Side-chain replacements in a minibinder against an ABC transporter related protein

The starting design was an 85-residue helical minibinder that lay against its target, an ABC transporter related protein, mainly through helix 4. All structures and binding effects described here were computed, and none was measured.

Target sequence: MRLRDVSRDYDAGGRRFAALRGVHLDVRRGESVAVVGRSGSGKSTLLNLLTGIDRPTTGTIDVGGAALHAMSEGALTAWRGRHVGIVFQQFHLLPTLSVADNVLLAMDFVGVIPARERRTRALHLLDRVGLADHAAKPPGALSGGEQQRAAVARALANDPSLLVADEPTGNLDSRTSDAIVALLLEQVAGGRTLLVVTHDAAIASRLGRTVTLDDGRVARDTVPNVLHAS

Starting binder sequence: MNEELIEKLKKEIKEYLKDEEDVDIVADILEKAYEKFEDDPEGFWDQVVDEVAEKFSKKGDEKVLRKVLAFIQKYVIWFVFLSSS

Along helix 4, binder R66 formed salt bridges with target D101 and D108, L69 rested on target L94 and L97, and Q73 hydrogen-bonded to the backbone of target N102. Binder I77, W78, F81 and L82 covered a largely nonpolar patch around target I53 and F88. From helix 3, binder E42, W45 and V49 met the target stretch from Q90 to P95, while binder Y16, A70, K74 and Y75 surrounded target F109. Replacements always refer to the binder, and each mutant was built on and compared with the current lead, the best design up to that point.

1. Predicted binding after M1->R + L69->F + A70->T was greatly reduced. Binder L69 had lain on target L94 and L97, and A70 on target L105 and F109, whereas M1 had no stable contact. The mutant could not be placed reliably on the target. Larger side chains at 69 and 70 may have crowded the interface, but their effects were not separated.

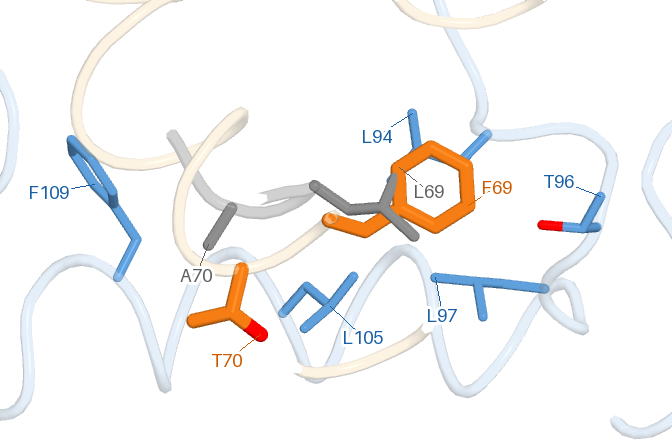
L69->F and A70->T near target L94, L97, L105 and F109, with old side chains gray, new ones orange and target residues blue. Here and below, any dashes link polar atoms that lie close in one sampled model; only those that persist from model to model count as bonds in the text.

2. The computed affinity of K11->R + I77->L + F81->M came out ahead, and this mutant became the current lead. Binder position 11 stayed off the interface, and L77 kept the isoleucine's contacts with target F88 and H92. Binder M81 met those same two residues, where phenylalanine had reached target L47, N48, I53, F88 and D166. Binder E12 also gained a salt bridge with target R80. Nonpolar repacking may have helped, but no single replacement could be credited.

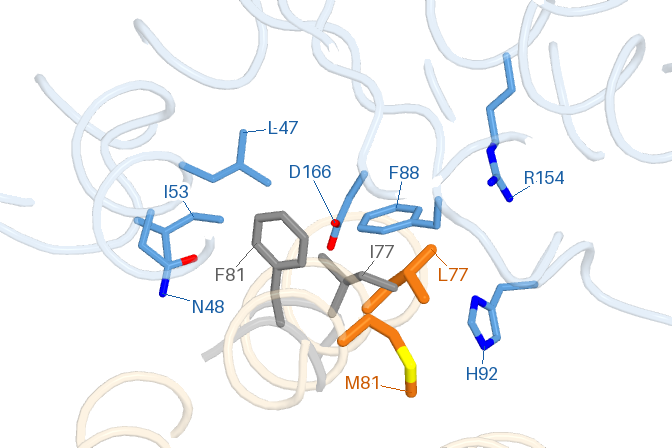
F81->M and I77->L near target N48, I53, F88 and H92.

3. In silico, the affinity of W78->D improved over the current lead, and the replacement was kept. The tryptophan had covered target I53, R80, I86 and F88. The aspartate formed a salt bridge with target R80, and the binder shifted, with E12 losing its bridge to that arginine and M81 reaching target I53. Pairing the arginine with a short acid seemed to outweigh the lost aromatic surface.

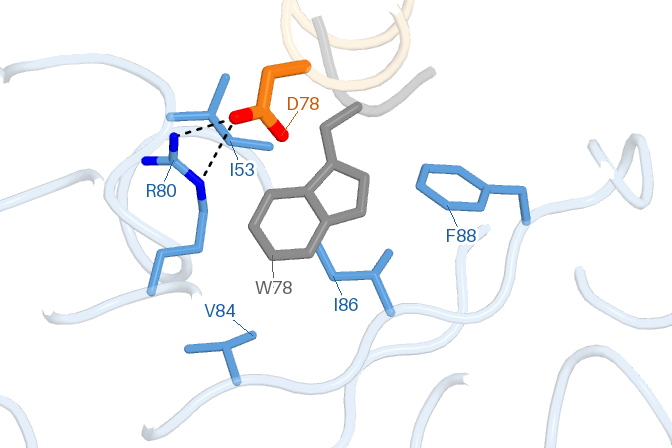
W78->D near target I53, R80, I86 and F88.

4. R66->Q + D78->Q was predicted to hinder binding severely. Binder R66 had bridged to target D108, and D78 to target R80. The neutral glutamines formed neither bridge, with Q66 only grazing target L105 and Q78 resting on target I86. Losing both charge pairs was the likely cause, though the share of each was unknown.

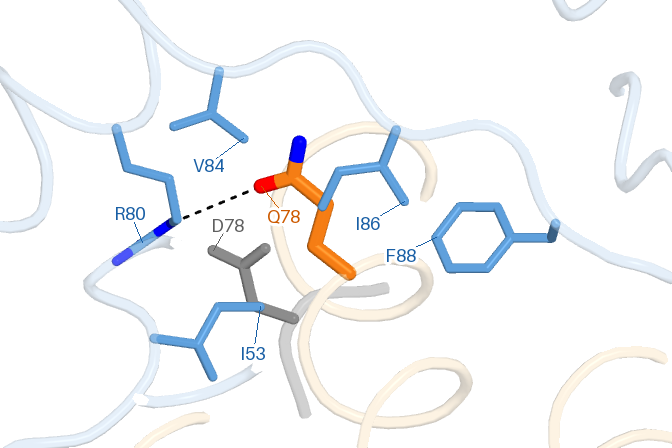
D78->Q near target R80 and I86.

5. Modelling placed W45->F + M81->L + S85->H below the current lead. Binder F45 kept the tryptophan's contacts with target H92 and L94, and H85 met target Y10 and T45 instead of S44. Binder L81 lay on target F88 and H92, without methionine's contacts with target I53 and I86 or the backbone hydrogen bond to target N48. Branched leucine may have fitted this patch less well, although it was not tested alone.

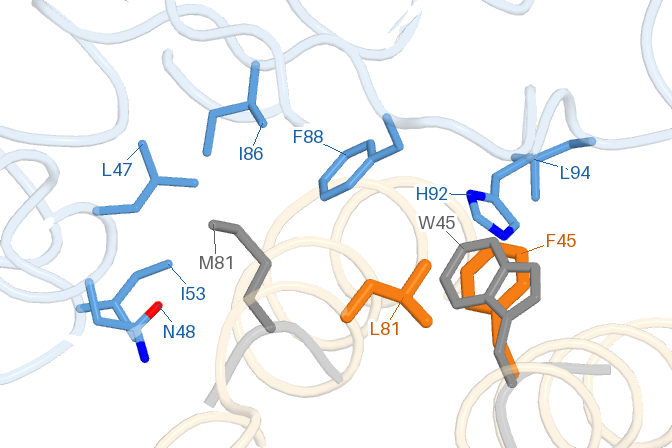
M81->L and W45->F near target I53, F88, H92 and L94.

6. M81->F roughly matched the current lead in predicted affinity and was not adopted. The ring touched target F88 and H92 and gave up target N48, I53 and I86, while binder F79 picked up target I53 and R80. Either nonpolar side chain apparently served here, which cautioned against attributing the gain in mutant 2 to methionine.

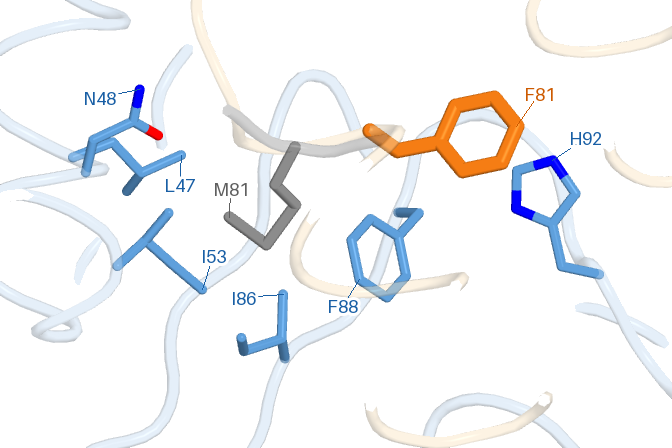
M81->F near target I53, I86, F88 and H92.

7. Binding after Q73->I + L77->Q + S85->E was computed to be weaker. Binder Q73 had hydrogen-bonded to the backbone of target N102 and A106, which an isoleucine side chain cannot do, although I73 lay against target L94, N102, L105 and R154. Binder Q77 stayed on target F88 and H92 and bonded to the H92 backbone, while E85 bonded to target T45. These new bonds may not have repaid the lost ones or the cost of an amide beside a nonpolar ring.

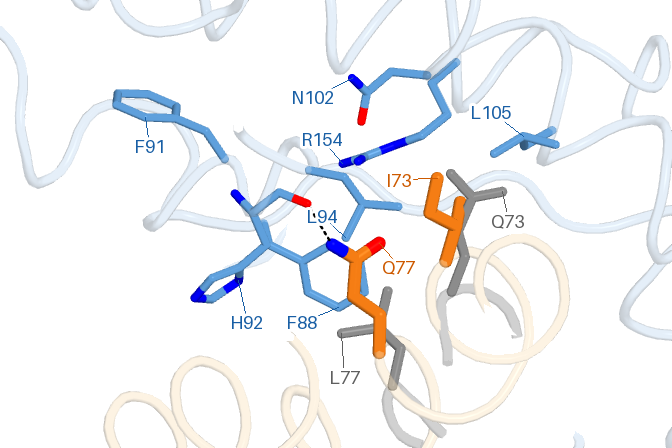
Q73->I and L77->Q near target F88, H92, N102 and L105.

8. The predicted affinity of K74->L came out behind. Leucine kept the lysine's contact with target F109 and removed a positive charge from beside target R80, which might have been expected to help. However, binder Q73 lost its hold on target N102 and L105. The cost may have been indirect, since the contacts at 74 did not explain it.

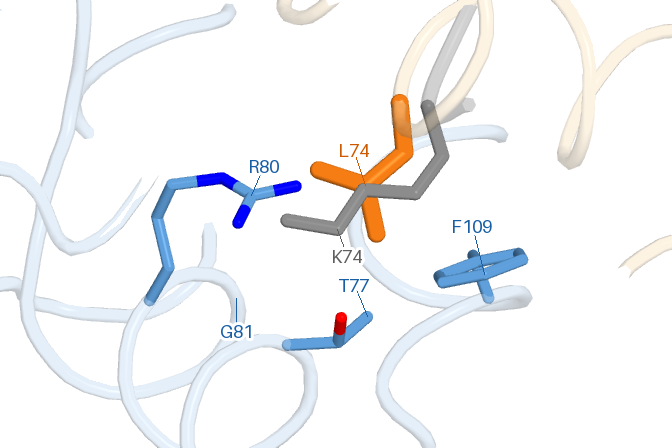
K74->L near target R80 and F109.

9. In silico, the affinity of L69->R declined steeply. The leucine had lain on target L94 and L97, whereas the arginine met target L97 and L105 and found no salt-bridge partner. Binder E42 and W45 also lost touch with target H92. A long, charged side chain probably suited this leucine-lined surface poorly.

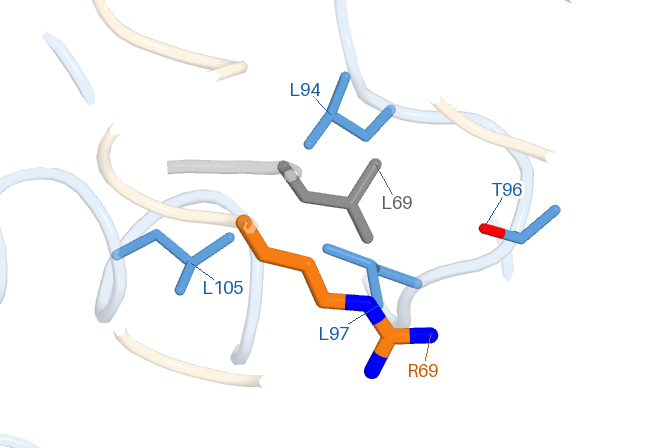
L69->R near target L94, L97 and L105.

10. L69->H + K74->M was predicted to hinder binding. Binder H69 still touched target L94 and L97, and M74 still touched target F109, now without a like charge near target R80. The contacts thus offered little explanation. A more polar residue at 69 and loss of the lysine each echoed an earlier decline, so either might have contributed.

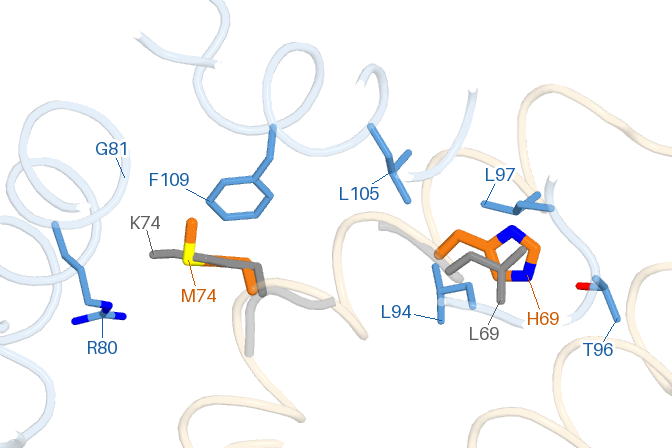
L69->H and K74->M near target R80, L94, L97 and F109.

11. Modelling placed M81->Y far below the current lead. Tyrosine touched target N48 and F88 and hydrogen-bonded to target D166, but lost methionine's contacts with target I53 and I86. Because phenylalanine had been tolerated, the added hydroxyl was the likely problem, perhaps through its extra length or the cost of removing it from water.

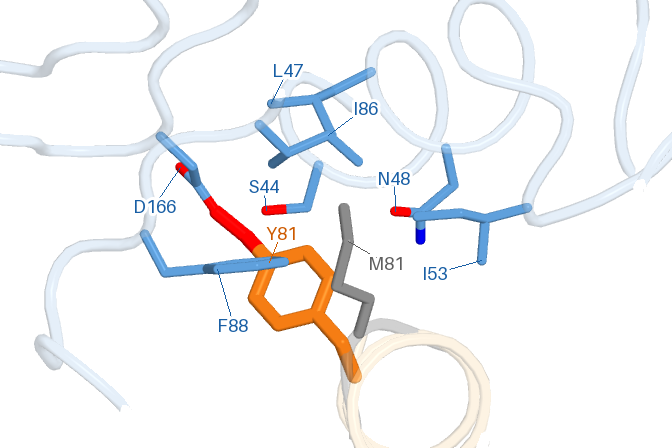
M81->Y near target N48, I53, F88 and D166.

12. W45->F + L82->A fell well short of the current lead in computed affinity. Binder F45 kept target H92 but lost target L94. Binder L82 had rested on target I53 and D54, whereas alanine scarcely reached target N48 and I53. Both replacements removed nonpolar surface, which plausibly loosened the fit at two separate places.

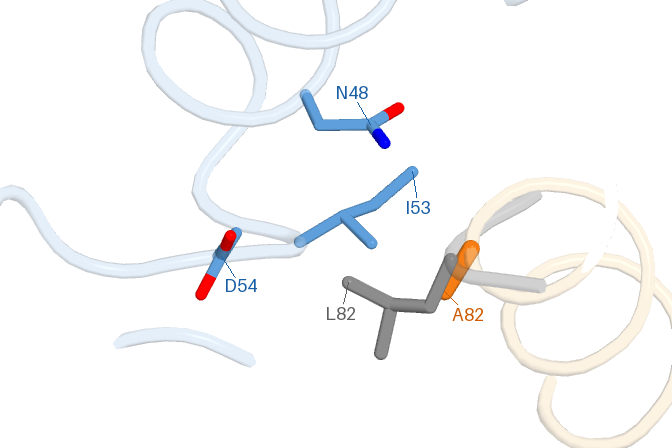
L82->A near target N48, I53 and D54.

13. Predicted binding after K8->Y improved, and this mutant became the current lead. Tyrosine in helix 1 lay against target E73, as the lysine had, but without its salt bridge. Further away, binder M81 traded target I53 for H92, L82 traded target D54 for T51, and S85 hydrogen-bonded to target D166. The local contacts did not explain the gain, which may have reflected these adjustments.

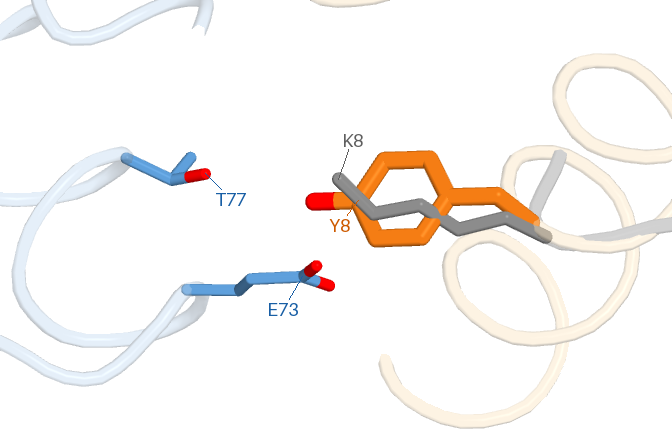
K8->Y near target E73 and T77.

14. The modelled affinity of Y16->N + L77->T + S85->W came out far behind. Binder N16 hardly reached target F109, on which the tyrosine had rested, and T77 kept target F88 but lost target H92. Binder W85 met target Y10, F17 and S44 in place of the hydrogen bond to target D166. Its new surface may have failed to offset two smaller, more polar side chains.

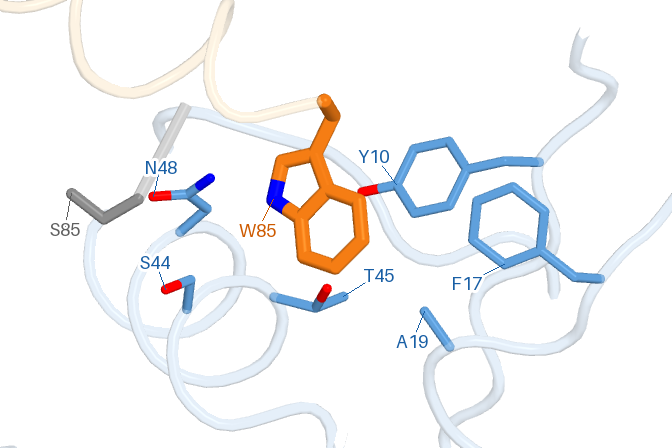
S85->W near target Y10, F17 and S44, with the old binder laid onto the new pose.

15. In silico, the affinity of K74->R + V76->K improved over the current lead, and both replacements were kept. Binder R74 stayed on target F109, despite lying near the like charge of target R80. Binder K76 brushed target H92, L93 and L94, where valine had made no stable contact. The binder shifted, so that W45 left target H92 and L94, while R66 gained a bridge to target D108, L69 reached target L105 and L77 reached target R154. Better seating of helix 4 may have been responsible, but neither replacement was isolated.

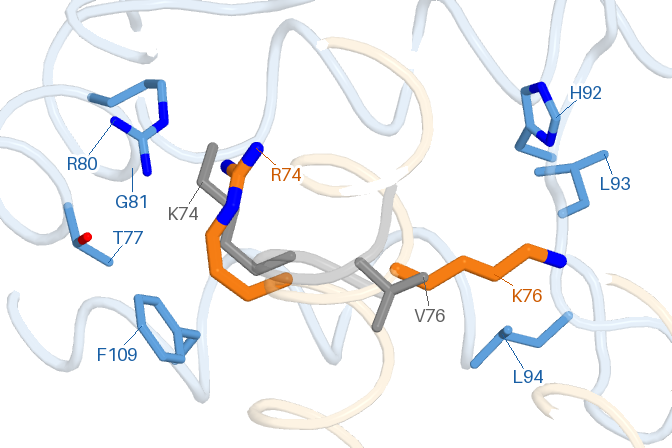
K74->R and V76->K near target R80, H92, L94 and F109.

16. Y75->M + V80->A + M81->L was predicted to hinder binding greatly. Binder Y75 had lain on target F109, V80 on target F88 and H92, and M81 on target T51, I53, I86 and F88. No dependable bound arrangement emerged for the mutant, so disruption of these three nonpolar contacts was only a possible explanation.

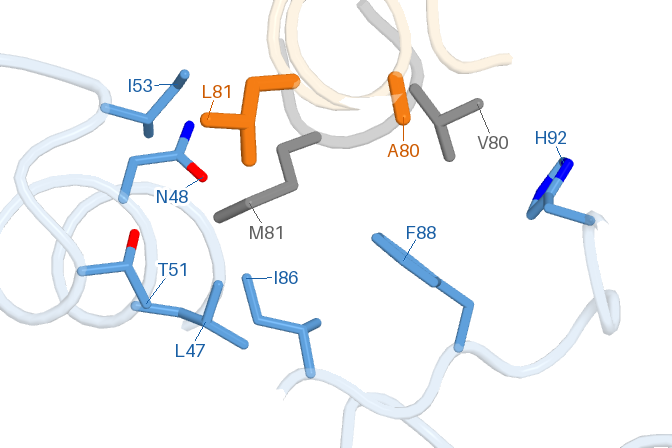
M81->L and V80->A near target I53, I86, F88 and H92, with the variant laid onto the earlier design's pose.

17. Modelling placed S85->H about level with the current lead, and it was not adopted. The terminal serine had only skimmed target S44 and N48, and histidine likewise skimmed target S44. This loop position apparently contributed little in this pose.

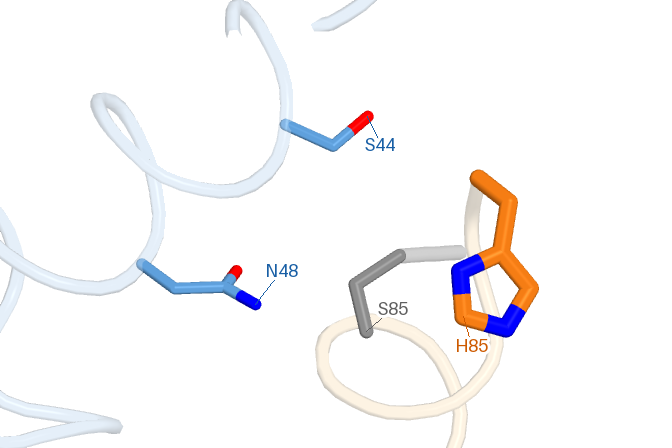
S85->H near target S44 and N48.

The best design overall was mutant 15, which carried K8->Y + K11->R + K74->R + V76->K + I77->L + W78->D + F81->M. Its interface was modelled with confidence, and its predicted binding was far better than that of the starting design.

Final binder sequence: MNEELIEYLKREIKEYLKDEEDVDIVADILEKAYEKFEDDPEGFWDQVVDEVAEKFSKKGDEKVLRKVLAFIQRYKLDFVMLSSS

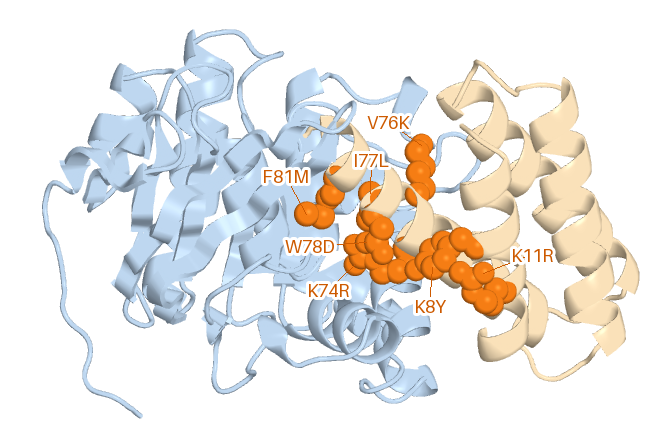
The whole final complex, with the target pale blue, the binder pale orange and side chains that differ from the start as orange spheres.

The predictions favored an interface carried by helix 4, with nonpolar contacts held between polar anchors. The anchors were binder R66 opposite target D108, an acid at 78 opposite target R80, and Q73 bonded to the backbone of target N102 and A106. Of these, only aspartate at 78 was tested alone. The nonpolar positions called for leucine at 69 against target L97 and L105, and methionine or phenylalanine at 81 near target F88. Binder L77, V80 and L82 completed the cover of target F88 and I53, and Y16, A70 and Y75 enclosed target F109, although evidence for these came from combined replacements. Lysine or arginine was favored at 74 despite the nearby target R80, as was tyrosine over lysine at 8.

The predictions argued most directly against arginine at 69, leucine at 74 and tyrosine at 81. They also disfavored combinations that neutralized both salt bridges, enlarged 69 and 70, or shrank the nonpolar side chains at the interface.